The binder covers a long helix near the start of its target, a bacterial 1-acyl-sn-glycerol-3-phosphate acyltransferase, along with parts of nearby loops. This surface is largely hydrophobic, edged with lysines and arginines, and the binder meets it with three helices. Every structure and binding outcome here comes from a model, and none has been measured.

Target sequence: MVLITARRTALKKMVIYYFFKVLFTLIYKILFRYTVEGEHNIPRTGGVIIASNHLSYLDPILIGISMKRQAYYMAKASLFKNPLISWFVRIFSIPVDRESPKPSTIKEAVKILKEGRVLVLFPEGGRSRSGEIGGGKRGVAMIAAMSKAPVVPAYIEGTDRALPRGAKFIRPVRVRIVFGKPIEIQSTESSRDYQKRLAEEIMEHIRKLKMH

Starting binder, the first lead: EEFTIEELEEELEEFEKNGGDDEEDKLLIRVEKATIEHFNELDNLDDVADELNKSGISDGEYREKMSEIVSKMLSEYFEEFLDFFINDLDDDDQ

Predicted complex (target, then binder):
């Protein structure tokens, strides 16, 4: 009885997940004529970090529909206050206080990766104000070093024109996403200086995908 | 570990065999089967989109052709999901 109830609940969540994945794929294909390159670079098993530049609220969905594996996100904790929204968001994400990342947030991210899941992170720490690819913050490098999960760089183009900061209307413009080859984490070093170097290495790989 | 579509199929077969006897479970099984079918059809959609992109058609022509395909894919699937979602809300009211 309890096992059947738990299985029933899991199947319902999978229905919701795949329904929205199909729905958003169809919407994005029509609105943005989006293209995906390098999806095969994403390891099929094990923990993986997708490290992407960030231009728009459209970006998390674009990443999730552009890859075959189920993506996990870090979502603002306030989204978990409404029971219905919380139920839905828990399918895709873990709660985090984005204003002040805490050690517990890093530990939760590492736990997800150790469980063999794909975690989407934005190394810049927020959406770009200029559309240019900025510097990387250490948080992604800390998670990568602690988890030893490979980092797949991703480059998004066009979503800042499709839904700019502060805009109320979506514009049907062409969008593309490129996944690069995984960056393997080999060092046991955990110093702040190493984390800065790794963060900049990740950002440089993202920038190189722009020329793809 | 995350569910692949293959693992979803296996879990569905076990649920259908062992626990899918009442009307709510029959609806869940039906919508899961529809979900798997339409998810697998996304690869075909991607192939069509790739061929249209190679042909150099305008954005308007692309959207017209894609909308025809999408409309066909959604008509059955959306109805199955809507039935499931409404039925699930009724159970949660208890």
């Amino acid at each position: 009885m309890v096992l059947i109830t738990a299985r029933r609940t899991a199947l319902k969540k999978m229905v919701i997940y795949y329904f929205f994945k199909v729905l958003f794929t169809l919407i994005y294909k029509i609105l943005f004529r989006y293209t995906v390159e390098g999806e095969h670079n994403i390891p099929r098993t094990g923990g993986v970090i997708i490290a992407s530049n960030h231009l728009s609220y459209l970006d998390p969905i674009l990443i999730g529909i552009s890859m075959k594996r189920q993506a996990y996100y870090m979502a603002k904790a306030s989204l978990f206050k409404n029971p219905l929204i919380s139920w839905f968001v828990r399918i895709f994400s873990i709660p985090v206080d984005r204003e002040s990342p805490k050690p517990s947030t890093i530990k939760e991210a590492v736990k997800i990766l150790k469980e063999g899941r794909v975690l989407v992170l934005f190394p810049e720490g927020g959406r770009s104000r200029s559309g240019e690819i900025g510097g990387g913050k250490r948080g992604v490098a800390m998670i990568a070093a602690m988890s030893k999960a490979p980092v797949v760089p991703a480059y998004i183009e066009g979503t800042d024109r499709a839904l700019p900061r502060g805009a109320k209307f979506i514009r049907p413009v062409r969008v593309r996403i490129v996944f690069g080859k995984p960056i393997e984490i080999q060092s046991t070093e955990s110093s702040r200086d190493y984390q800065k170097r790794l963060a900049e290495e990740i950002m440089e790989h993202i920038r190189k995908l722009k020329m793809h | 570990e995350e569910f692949t579509i293959e693992e979803l199929e296996e879990e569905l077969e076990e649920f259908e065999k062992n626990g899918g006897d009442d009307e709510e479970d029959k609806l869940l099984i039906r919508v899961e089967k529809a979900t798997i079918e339409h998810f697998n059809e996304l690869d075909n959609l991607d192939d069509v989109a790739d061929e249209l992109n190679k042909s150099g058609i305008s954005d308007g022509e692309y959207r017209e052709k894609m909308s025809e395909i999408v409309s066909k894919m959604l008509s059955e699937y959306f109805e199955e999901f809507l039935d499931f979602f409404i039925n699930d809300l009724d159970d949660d009211d208890q």

## Position 59

What does D59Q do at the start of the binder's third helix? The mutant is predicted to bind more weakly than the current lead. Asp59 forms salt bridges with target Arg33 and Arg174. Glutamine hydrogen-bonds to Arg33 and the target's Pro172 backbone, but a neutral amide probably cannot replace a charge between arginines.

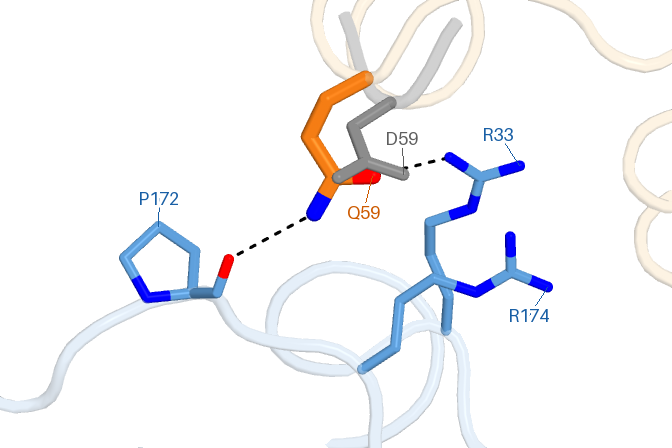
D59Q beside target Arg33, Pro172 and Arg174, with the old side chain gray, the new one orange and target residues blue. Throughout, dashed lines are the polar contacts of just the one model drawn; the discussion ignores those that don't recur across predictions.

## Positions 3, 15 and 62

How do F3H, F15W and Y62D fare together? Predicted binding is far weaker. In the lead, binder Phe3 rests against target Met14, Phe15 against Arg7, Arg8 and Leu11, and Tyr62 against Arg33. The model cannot place the mutant reliably, and no single replacement can be blamed.

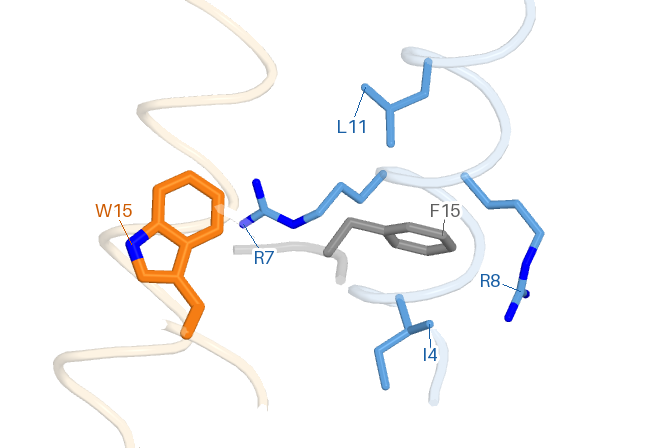
F15W overlaid on the earlier pose, near target Ile4, Arg7, Arg8 and Leu11.

## Position 15

What about F15T alone, in the first helix? This mutant is far less likely to bind, by the model, and its placement is uncertain. Small, polar threonine presumably cannot cover target Leu11 and the carbon stems of Arg7 and Arg8 as phenylalanine does.

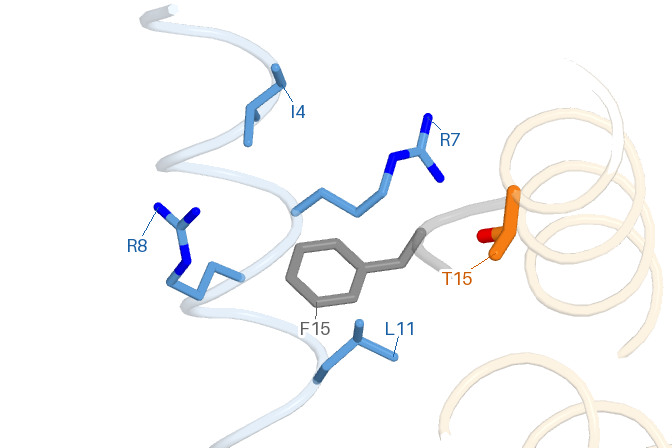
F15T overlaid on the earlier pose, near target Ile4, Arg7, Arg8 and Leu11.

## Position 62

Y62F removes a hydroxyl from the third helix; does it matter? The mutant scores far below the current lead, with no dependable docking arrangement. The ring that lies against target Arg33 remains, so the hydroxyl may have a polar role, though the starting contacts do not show one.

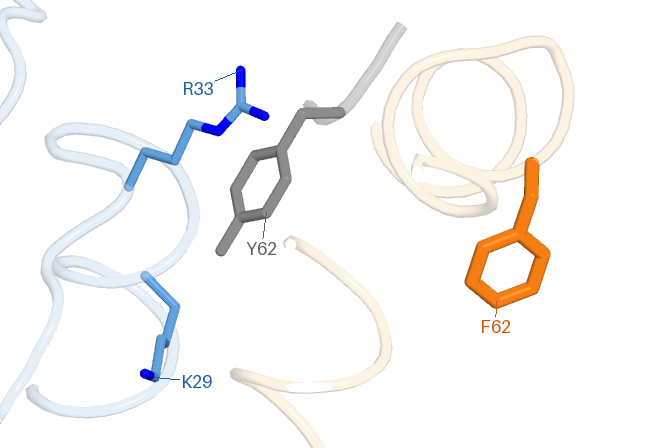
Y62F overlaid on the earlier pose, near target Lys29 and Arg33.

## Position 77

How does Y77R fare farther along that helix? Predicted binding is weaker. Tyrosine covers target Phe19 and Val22, whereas arginine finds no lasting partner, and binder Val31 and Phe81 lose target Val15. A charge seems ill suited to this greasy patch.

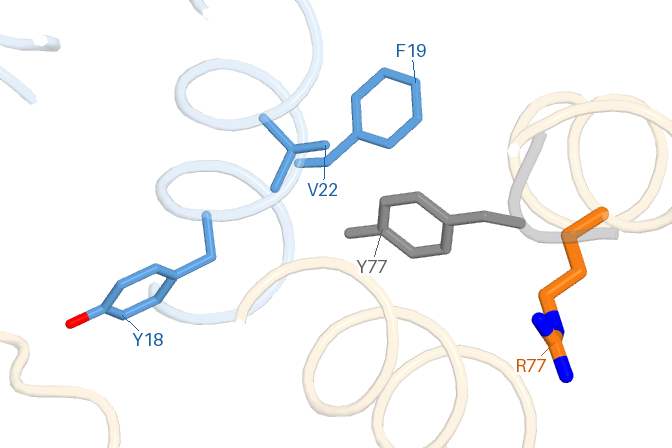
Y77R near target Tyr18, Phe19 and Val22.

## Position 25

What follows from D25Y in the second helix? The mutant is predicted to bind more weakly. The salt bridge to target Arg8 gives way to a ring that only grazes Ile4 and Arg7. The binder also shifts, loosening its N-terminal hold on target Tyr18 and Arg69, perhaps to accommodate the bulk.

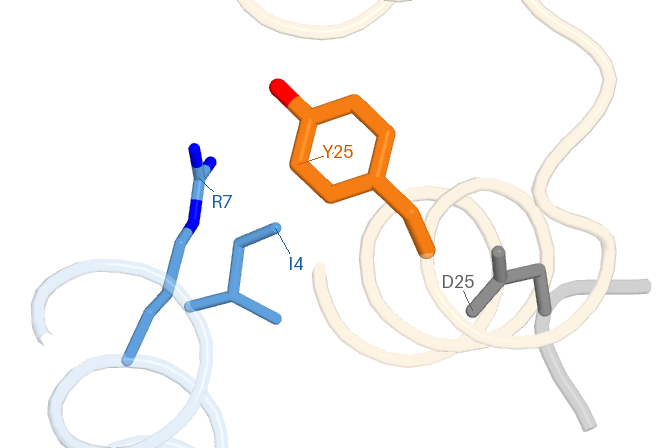
D25Y near target Ile4 and Arg7, with the old binder overlaid on the new pose.

## Position 42

What does L42M change, later in the second helix? Predicted binding is about the same, so the lead stays. Methionine keeps leucine's contacts with target Val22 and Thr25 and adds Leu26. Either hydrophobic chain appears to serve.

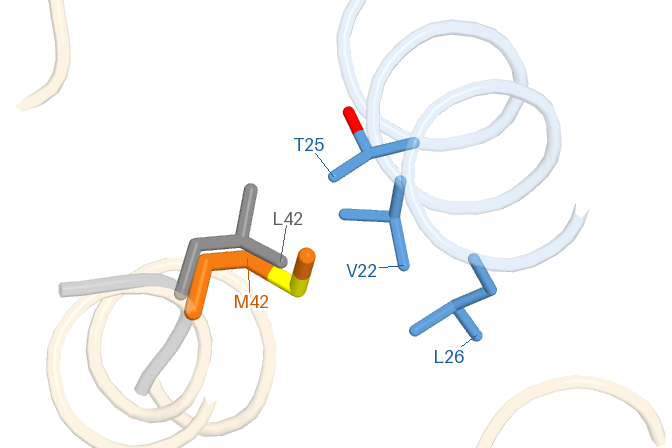
L42M near target Val22, Thr25 and Leu26.

## Position 59 again

What happens with D59G? The mutant is far less likely to bind, by the model, which settles on no clear pose. Glycine offers target Arg33 and Arg174 neither aspartate's charge nor glutamine's hydrogen bonds, and it may also loosen the binder's helix.

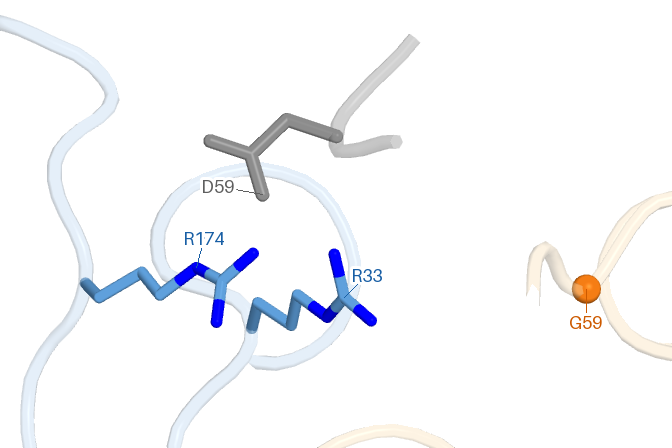
D59G overlaid on the earlier pose, near target Arg33 and Arg174.

## Positions 11, 15 and 63

How do E11Y, F15W and R63N combine? They score far below the current lead, and the mutant's placement is unreliable. They remove Glu11's salt bridge to target Arg7, enlarge the ring beside target Leu11, and shorten the side chain that hydrogen-bonds to the target backbone at Ile30, Leu31 and Pro172. Any of these could be responsible.

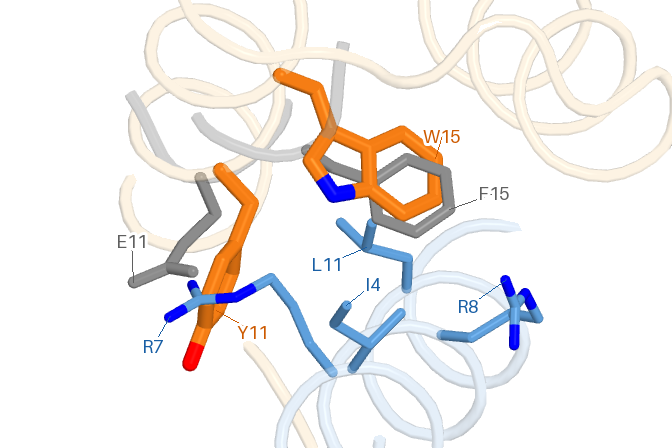
F15W and E11Y overlaid on the earlier pose, near target Ile4, Arg7, Arg8 and Leu11.

## Positions 39, 53 and 93

And F39Y with N53D and D93N? This mutant is predicted to bind more tightly and becomes the current lead. Tyr39 keeps phenylalanine's contacts with target Tyr18, Lys21 and Val22, while Asp53 turns a hydrogen bond with target Arg33 into a salt bridge. Position 93, at the binder's tail, has no stable contact either way. The new charge pair is a plausible cause, but it is not tested alone.

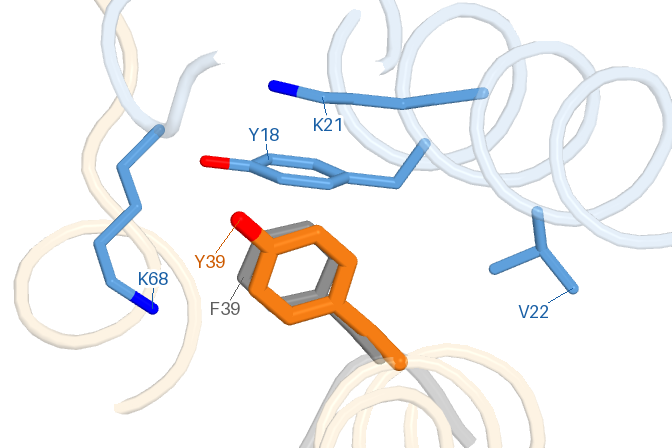
F39Y near target Tyr18, Lys21, Val22 and Lys68.

## Position 39

What does Y39W do to this lead? Predicted binding is far weaker. Tryptophan touches the same target residues, Tyr18, Lys21 and Val22, so the contacts do not explain the drop. The larger ring may simply fit less comfortably.

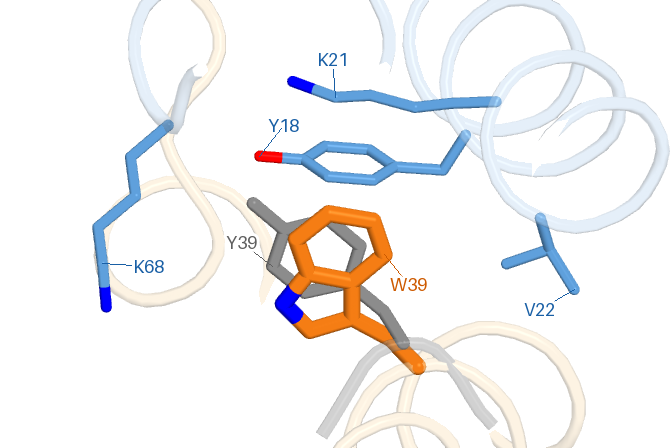
Y39W near target Tyr18, Lys21, Val22 and Lys68.

## Position 14

What comes of E14R in the first helix? The mutant scores below the current lead. Glutamate lies against target Arg7, and arginine puts a second positive charge there, so repulsion is the likely reason.

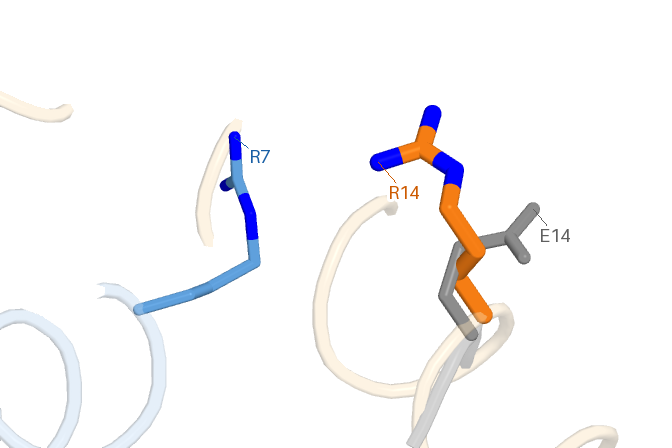
E14R beside target Arg7.

## Positions 3, 18 and 39

How do F3Y, N18E and Y39F fare? Together they are predicted to bind more weakly. Tyr3 adds target Ala10 to its contacts, Glu18 trades a glancing touch on target Ile4 for a salt bridge with Arg7, and Phe39 keeps tyrosine's partners. These apparent gains leave the loss unexplained, and undoing F39Y is only one possible cause.

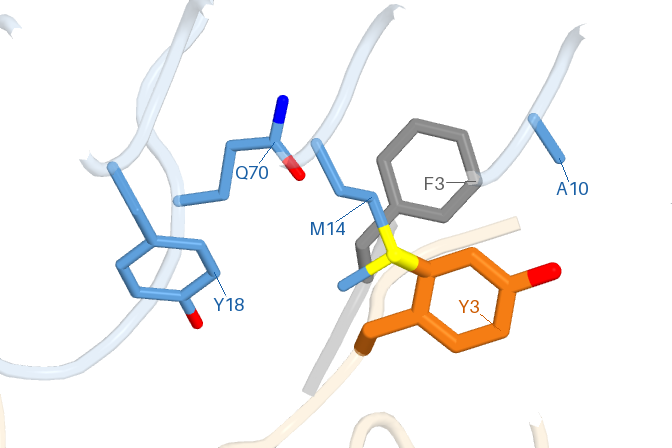
F3Y near target Ala10, Met14, Tyr18 and Gln70.

## Position 35

What about T35I, midway along the second helix? The mutant scores far below the current lead. Isoleucine keeps threonine's contact with target Tyr18 and adds Val15, but binder Phe15, Val70 and Phe81 lose target Arg8, Ile30 and Ile16, respectively. Other contacts form, so the cause is unclear, though extra bulk may disturb how the helices sit.

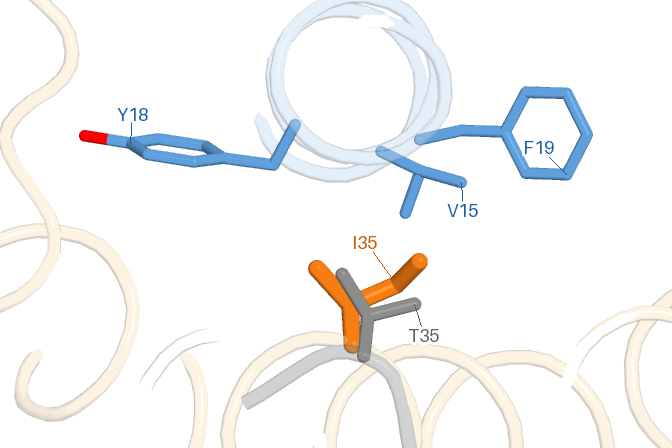
T35I near target Val15, Tyr18 and Phe19.

## Position 32

One turn earlier, what does E32S do? Predicted binding is stronger, and this mutant becomes the current lead. Glutamate presses against target Val15, whereas serine only brushes Leu11 and Val15, and binder Glu11 now reaches target Met14. The gain probably comes from taking a bulky, charged group off a hydrophobic surface.

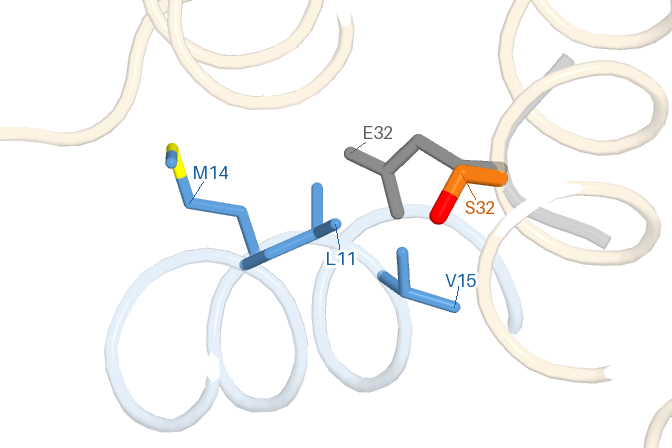
E32S near target Leu11, Met14 and Val15.

## Positions 11, 25 and 74

How do E11L, D25S and L74F compare? They score about level with the current lead and are not carried forward. Leu11 swaps the salt bridge with target Arg7 for nonpolar contact, while binder Glu14 takes up that bridge. Ser25 holds target Arg8 by a hydrogen bond instead of a charge pair, and Phe74 reaches target Val22 as well as Leu26. Gains and losses may cancel.

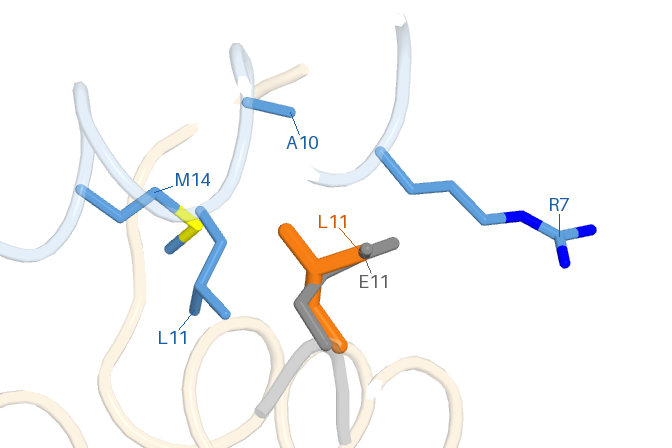
E11L near target Arg7, Ala10, Leu11 and Met14.

## Positions 15, 46 and 78

What do F15I, D46E and F78D bring? Predicted binding is essentially unchanged, and the lead stays. Ile15 still covers target Arg8 and Leu11, suggesting that a sizeable hydrophobic chain can stand in for the ring. Glu46 touches target Lys29 without the old salt bridge, and Asp78 gives up target Phe19 and Leu23. Binder Leu8 gains target Leu11 and Val15, but the contacts do not fully explain why the losses are tolerated.

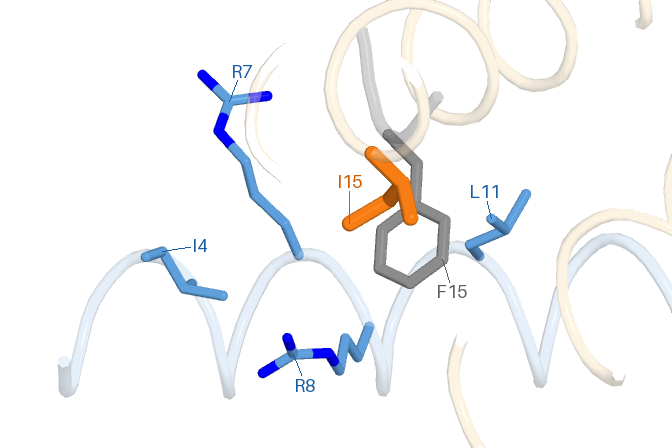
F15I near target Ile4, Arg7, Arg8 and Leu11.

## The resulting design

The best design carries F39Y, N53D, D93N and E32S. It is predicted to bind far more tightly than the start, with a confidently modelled interface.

Final binder: EEFTIEELEEELEEFEKNGGDDEEDKLLIRVSKATIEHYNELDNLDDVADELDKSGISDGEYREKMSEIVSKMLSEYFEEFLDFFINDLDDDNQ

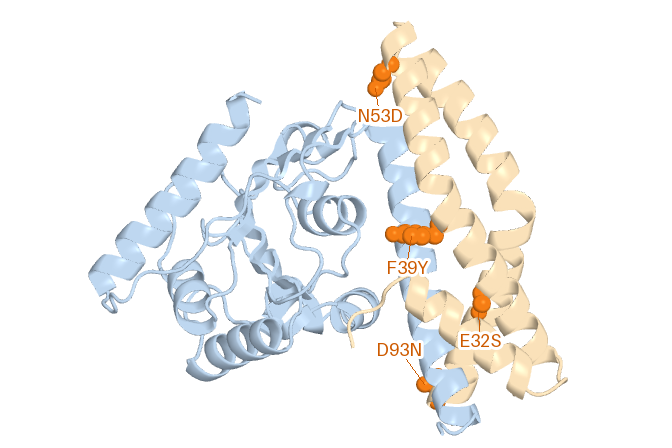
The final complex, with the target pale blue, the binder pale orange and the side chains that differ from the start as orange spheres.

## What this target wants

Along the target helix, the predictions favor hydrophobic cover of the right size: phenylalanine or perhaps isoleucine at binder position 15, tyrosine at 39 and 77, and leucine or methionine at 42. Near target Val15, they favor small, uncharged residues, Ser32 and Thr35.

Around the target's arginines, they favor acidic partners, most clearly binder Asp59 and probably Asp53 beside Arg33, with Asp25 or possibly serine facing Arg8. Binder Tyr62 should keep its hydroxyl, which in the final model hydrogen-bonds to the backbone of target Lys29.

They disfavor arginine at binder positions 14 and 77, threonine at 15, glutamine or glycine at 59, and added bulk at 25, 35 and 39. On this surface, extra contacts alone do not ensure stronger predicted binding.